# A nanobody against a clostridial ferredoxin-type protein

The surface this nanobody covers comprises a short strand, its adjoining loop and a helical stretch that mixes nonpolar and acidic side chains. It belongs to a 4Fe-4S ferredoxin-type domain-containing protein from Clostridia.

Target sequence: MLGKRYDVFEKIGGRRNMCAECGMNPCHPRCPNAPEPVPVHECVKCGYGILVGDKFWDSPEGKICEECVDDMSAEEILKLCGESLTEAEKEER

Starting nanobody: EVQLVESGGGLVKPGGSLRLSCAASGFTFSESIMAWFRQAPGKEREFVSAIDKDGITDYARSVKGRFTISRDNAKNSLYLQMNSLRAEDTAVYYCAAVIISYDGGYILFNLYWGQGTLVTVSS

The predicted pose of the binder on its target:
Amino acid sequence: MLGKRYDVFEKIGGRRNMCAECGMNPCHPRCPNAPEPVPVHECVKCGYGILVGDKFWDSPEGKICEECVDDMSAEEILKLCGESLTEAEKEER
Amino acid sequence: EVQLVESGGGLVKPGGSLRLSCAASGFTFSESIMAWFRQAPGKEREFVSAIDKDGITDYARSVKGRFTISRDNAKNSLYLQMNSLRAEDTAVYYCAAVIISYDGGYILFNLYWGQGTLVTVSS
Repeated sequence: MLGKRYDVFEKIGGRRNMCAECGMNPCHPRCPNAPEPVPVHECVKCGYGILVGDKFWDSPEGKICEECVDDMSAEEILKLCGESLTEAEKEER
Repeated sequence: EVQLVESGGGLVKPGGSLRLSCAASGFTFSESIMAWFRQAPGKEREFVSAIDKDGITDYARSVKGRFTISRDNAKNSLYLQMNSLRAEDTAVYYCAAVIISYDGGYILFNLYWGQGTLVTVSS
């Protein structure tokens, strides 16, 4: 009978296994073992999630994360900027 | 106010050379993407060349090897050296700027155009 009560207390304290990497439960947000955050957008170039607070471009082809924007050529950016302007002009008519 | 003023257009014989300039003001030139476009009569405006803030360049296939884009951030100026000119290069050449800014998490690209300078390649 004493083992059940100790098991409960041990499991409450011991079941809160501290992360081996960051020493916390729940993990520090930057810990490699932290739960993956829920994305608010998905990058159309790479398919990875875009999180709250991340930078992205809301392009005519969809949301493009900052990393993919940095990899885009000047020609590709200019093409999409031209498409965005053209679509806005058409809708104003 | 953003201003882009092209110069250096004119009449040149086939095989000749011409250098275009674009004087920029009203924005942080060194952080922009700069480009040249051209529009021949009866055609849509087409991409010629671009250069990013790090000096990485792009060229349309039709001009690659003949045209050289460059920028001088100290003078807020963009250049296009055009060599081995052909009749098909006849067009109004436009300077373009993409100005990058941030609004919260949004990356914003704002595209601006100059008035154009005429290049005529003719015998």

Every structure and binding verdict here comes from computation, not measurement. Numbering runs sequentially along each chain, not by an antibody scheme.

In the starting model, the binder's CDR3 lies along target strand residues F56 to D58 and reaches the helices. CDR1, CDR2 and framework residues cover target A74, E75, I77 and L78. Each design is built on the baseline, the best sequence up to that point.

## 1. I107→D

The predicted effect of I107→D on binding is a large impairment. Binder I107 rests against target K55, F56, W57, E66 and V69, and forms a backbone hydrogen bond with F56. The variant cannot be placed reliably. Aspartate probably fails because it puts a negative charge into a largely nonpolar site beside acidic E66.

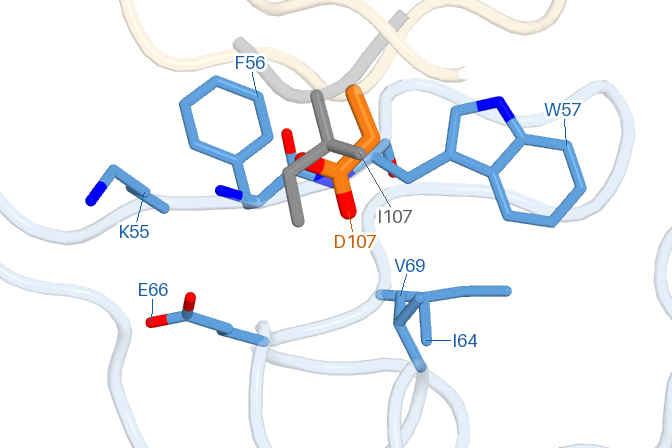
I107→D laid onto the baseline pose, with the old side chain gray, the new one orange and target residues, including F56, W57 and E66, blue. Throughout, dashed lines are the polar contacts of just the one model drawn; only those that persist from model to model count as bonds in the text.

## 2. V98→L/Y106→E

Against the baseline, the V98→L/Y106→E variant loses on predicted affinity. Binder V98 normally touches target L78, while Y106 lies against target F56 and D58. No dependable model of the new complex emerges. Leucine may crowd the helix, or glutamate may be repelled by the target's D58, but the two effects cannot be separated.

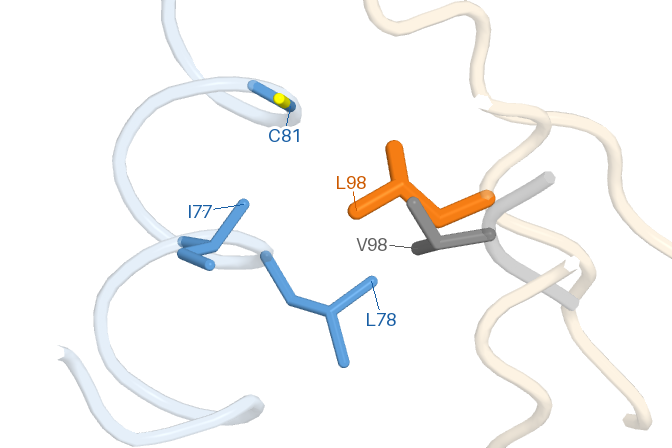
V98→L beside target I77, L78 and C81.

## 3. V98→W/F109→A

Swapped into the baseline, V98→W/F109→A severely impairs modelled binding. Binder F109 had covered a hydrophobic patch of target W57, V69, I77 and C81, near V98's contact with L78. The variant's position is uncertain. Alanine could leave that patch bare and tryptophan could be too bulky, so either may be responsible.

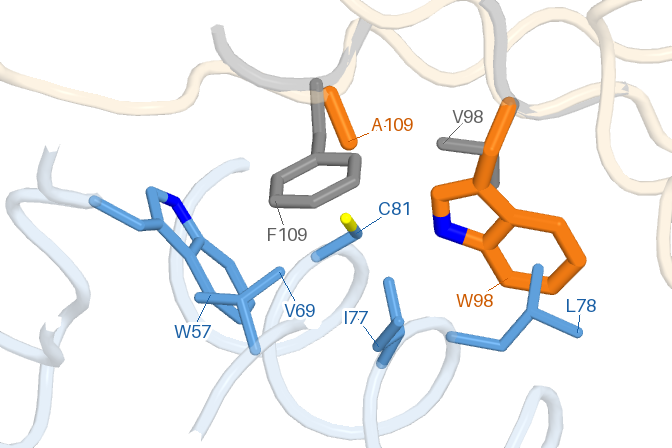
V98→W/F109→A overlaid on the baseline pose, with target W57, V69, I77, L78 and C81.

## 4. F109→I

Evaluated alone, F109→I hurts predicted binding. The ring that met target W57, V69, I77 and C81 is gone, and no clear binding arrangement remains. Since isoleucine is also hydrophobic, shape seems to matter: a shorter side chain branched near the backbone may not reach across this patch.

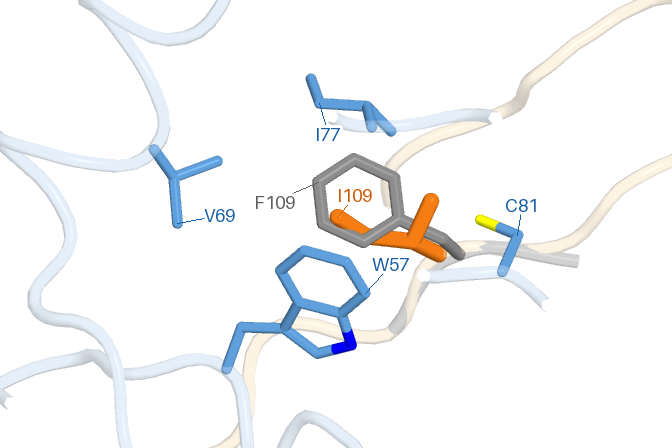
F109→I among target W57, V69, I77 and C81.

## 5. F109→D/L111→I

For F109→D/L111→I, the prediction is a large impairment. Both original binder residues touch target C81, and the variant has no trustworthy placement. Burying aspartate in phenylalanine's hydrophobic site is a likely cost, though the swap at 111 may contribute.

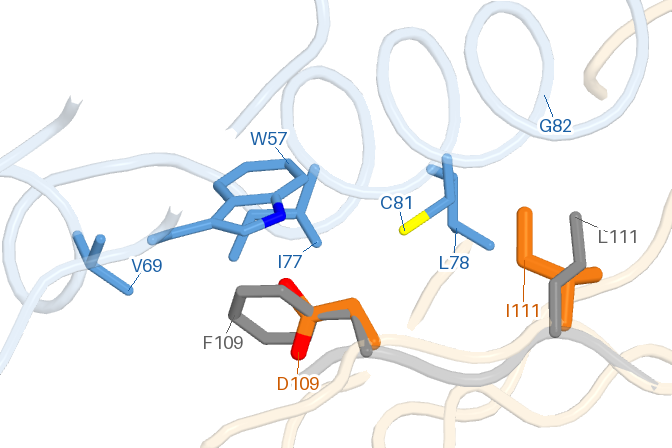
F109→D/L111→I superimposed on the baseline pose, near target W57, I77, L78 and C81.

## 6. D58→E

The D58→E variant falls behind the baseline on computed affinity. The binder's D58 hydrogen-bonds to the backbone of target A74 and E75, and leans on E75 despite their like charges. Glutamate keeps those bonds and that repulsion, adds a hydrogen bond and packing with target S73, and loses the packing against E75.

The contacts do not clearly explain the loss, although the shorter aspartate may cap the start of this helix with less strain. The starting sequence remains the baseline.

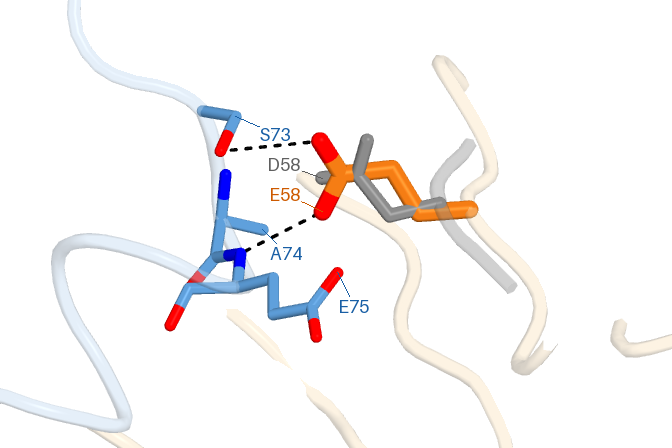
Binder D58→E next to target S73, A74 and E75.

## 7. Y59→N/F109→M

Introduced into the baseline, Y59→N/F109→M boosts predicted binding. Binder Y59 only grazed target E75, and asparagine makes no lasting contact. M109 retains target W57, I77 and C81 but not V69. Nearby, binder V98 gains contact with C81, while I107 lets go of V69.

Flexible, unbranched methionine may adapt to the patch better than isoleucine did, but neither swap is tested alone, so neither can claim the gain. Both carry forward.

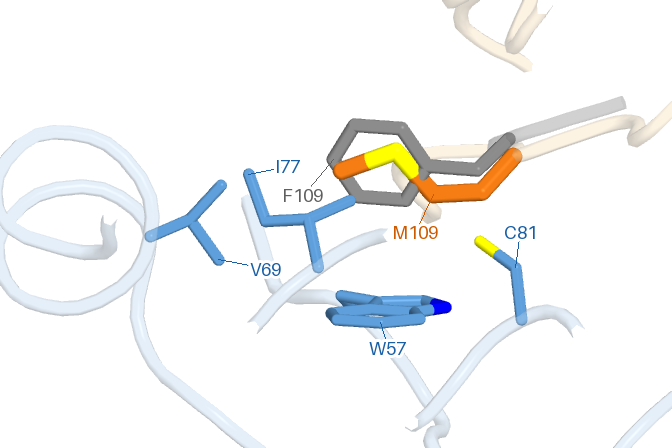
F109→M with target W57, V69, I77 and C81.

## 8. I100→R

When modelled, I100→R helps binding. The binder's isoleucine had no persistent partner, whereas arginine forms salt bridges with target E66 and D70. Binder Y102 also gains a hydrogen bond to E66. A long, positively charged side chain appears well suited to these acids, which lie a helical turn apart. R100 joins the baseline.

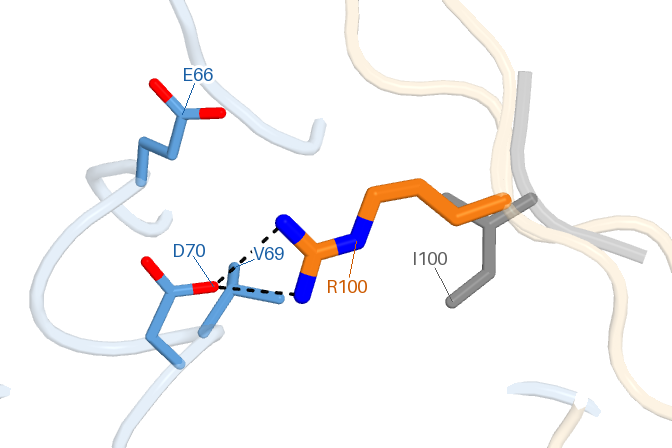
I100→R alongside target E66, V69 and D70.

## 9. I107→S

The expected result of I107→S is a large impairment. Binder I107 sits against target K55, F56, W57 and E66, and with serine the complex is no longer well defined. Serine is uncharged, which suggests that losing nonpolar bulk is damaging even without aspartate's charge.

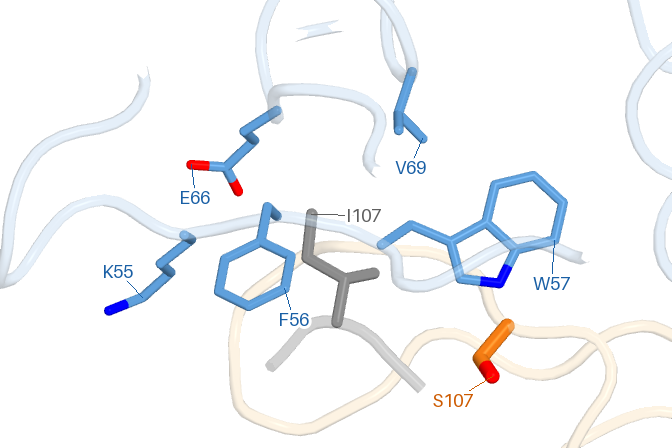
I107→S laid over the baseline pose, with target K55, F56, W57 and E66.

## 10. I107→L

Compared with the baseline, I107→L loses on predicted affinity. Leucine keeps the backbone bond to target F56 and the packing with F56, W57 and E66, but trades K55 for V69. Binder Y102 settles against E66 and M109 against V69, while binder G105 loses its backbone hydrogen bond to F56.

Isoleucine's branching favors an extended backbone, so leucine may loosen the strand pairing by more than the new packing repays.

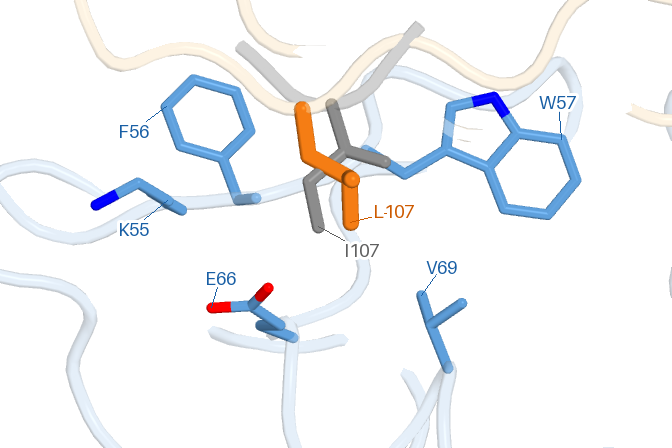
I107→L amid target K55, F56, W57, E66 and V69.

## 11. I107→P/M109→Y

Placed in the baseline, I107→P/M109→Y sharply impairs computed binding. Beforehand, binder I107 pairs with target F56, and M109 now touches W57 and I77. The variant yields no reliable structure. Proline lacks the amide hydrogen used in strand pairing, and tyrosine brings a hydroxyl to a nonpolar patch, so either could be at fault.

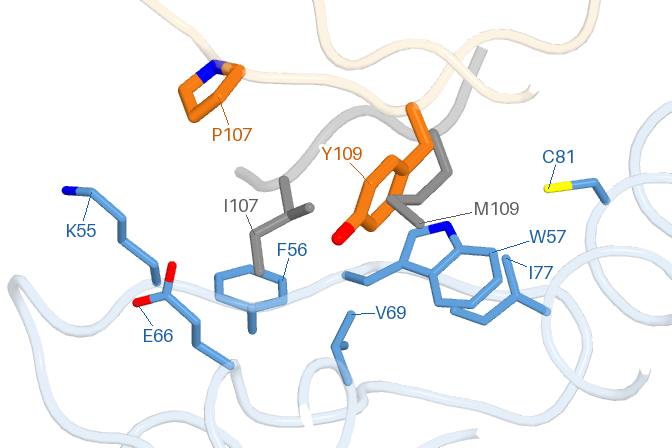
I107→P/M109→Y set onto the baseline pose, with target F56, W57, I77 and C81.

## 12. G105→Q

On evaluation, G105→Q helps predicted binding. The binder's glycine offered only a backbone hydrogen bond to target F56. Glutamine preserves it, hydrogen-bonds to the backbone of target L51 and D54, and lies against V52, G53, D54 and F56. Its amide probably satisfies exposed backbone groups in this loop. Q105 is carried forward.

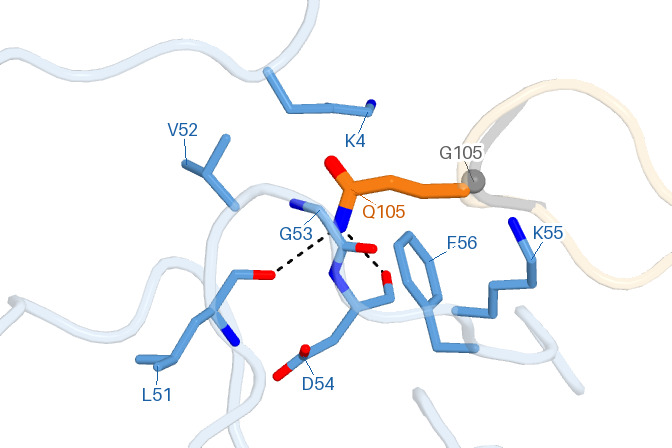
G105→Q beside target L51, V52, G53, D54 and F56.

## 13. Y106→L

In the prediction, Y106→L is a probable wash. Leucine keeps tyrosine's contact with target F56 but loses the one with target D58, and binder A50 gains contact with target A74. Nonpolar cover for F56 may be all this position needs, consistent with the poorer design containing glutamate here. The baseline keeps tyrosine.

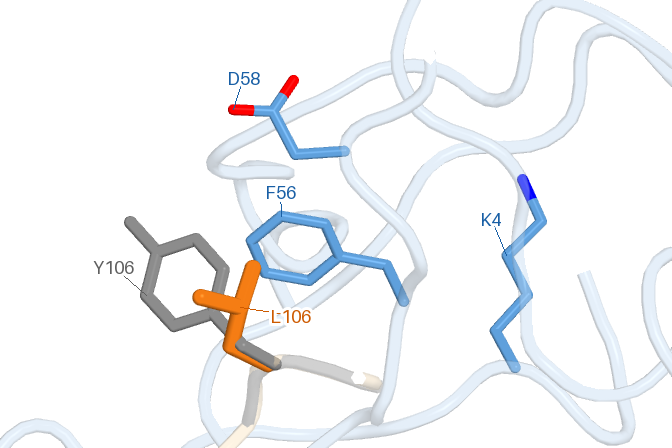
Y106→L near target K4, F56 and D58.

## 14. D52→W

Against the baseline, D52→W loses heavily on modelled affinity. Binder D52 merely brushes target A74. Tryptophan presses against target M72, S73, A74 and I77, while the binder's D58 loses its packing with target E75. The bulky ring may displace CDR2, but the contacts alone do not account for so large a loss.

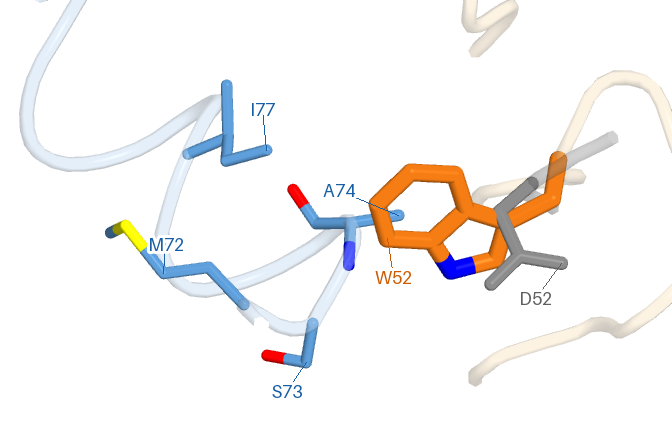
D52→W with target M72, S73, A74 and I77.

## 15. L111→T

Swapped into the baseline, L111→T greatly impairs predicted binding. Binder L111 rests on target C81, and the threonine variant cannot be positioned with confidence. A shorter, more polar side chain may expose the edge of the hydrophobic interface. Even a modest-looking contact can apparently matter a great deal.

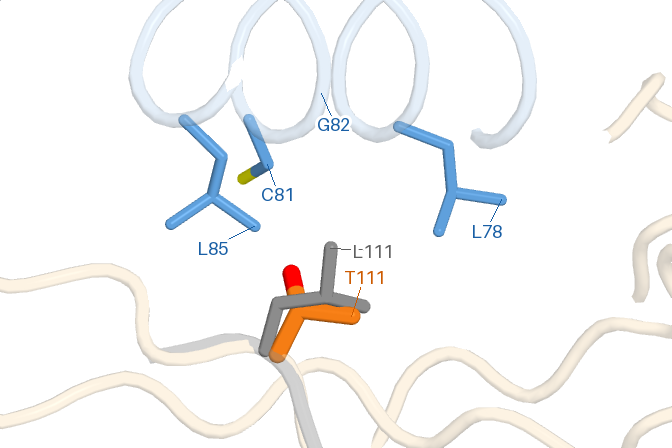
L111→T overlaid on the baseline pose, with target L78, C81, G82 and L85.

## 16. D52→N

As computed, D52→N neither helps nor hurts binding. Asparagine skims target A74 just as aspartate does, and binder A50 picks up contact with A74. Taken with the tryptophan result, this suggests that size matters more than charge here. The baseline keeps aspartate.

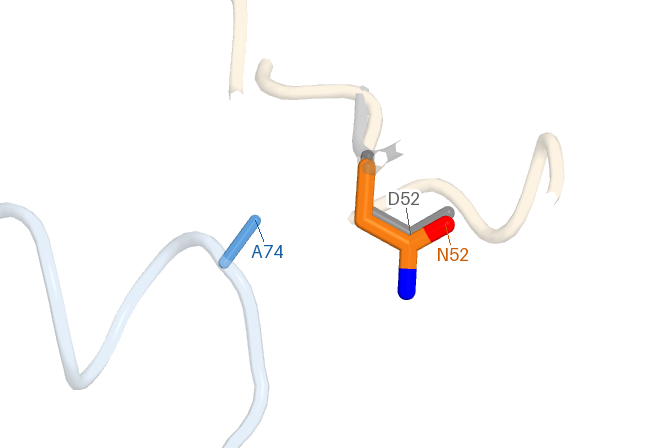
D52→N beside target A74.

## What the target asks of a binder

The best sequence is design 12, which carries Y59→N/I100→R/G105→Q/F109→M. Its interface is modelled with confidence, and its predicted binding is far better than that of the starting nanobody.

Final sequence: EVQLVESGGGLVKPGGSLRLSCAASGFTFSESIMAWFRQAPGKEREFVSAIDKDGITDNARSVKGRFTISRDNAKNSLYLQMNSLRAEDTAVYYCAAVIRSYDGQYILMNLYWGQGTLVTVSS

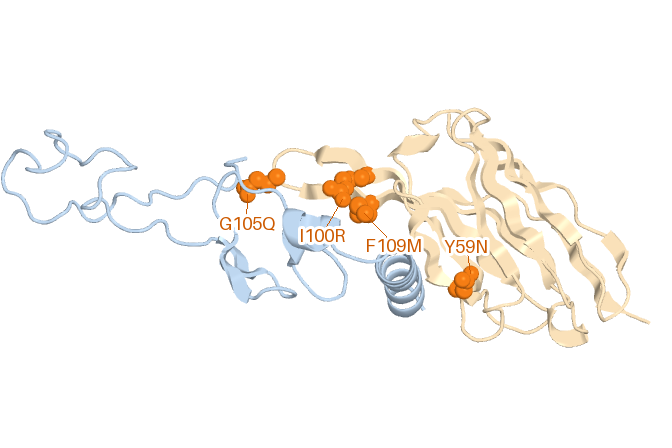
The whole final complex, with the target pale blue, the binder pale orange and the side chains that differ from the start as orange spheres.

Along the target's strand, the predictions favor backbone pairing with F56 through binder positions 105 and 107. Glutamine at 105 also engages the neighboring loop, and isoleucine at 107 outranks every alternative tried. Position 106 accepts tyrosine or leucine.

Over target W57, I77, L78 and C81, they favor fitted nonpolar side chains: valine at 98, leucine at 111 and methionine at 109, whose advantage is seen only together with N59. Binder I33, A35 and F37 also cover L78 but are never varied. Among polar contacts, they favor arginine at 100 facing target E66 and D70, and aspartate at binder position 58 against the backbone of target A74 and E75.

The predictions disfavor small or polar replacements at binder positions 107 and 111, isoleucine at 109, a longer acid at 58 and a bulky ring at 52, even though that ring touches more of the target.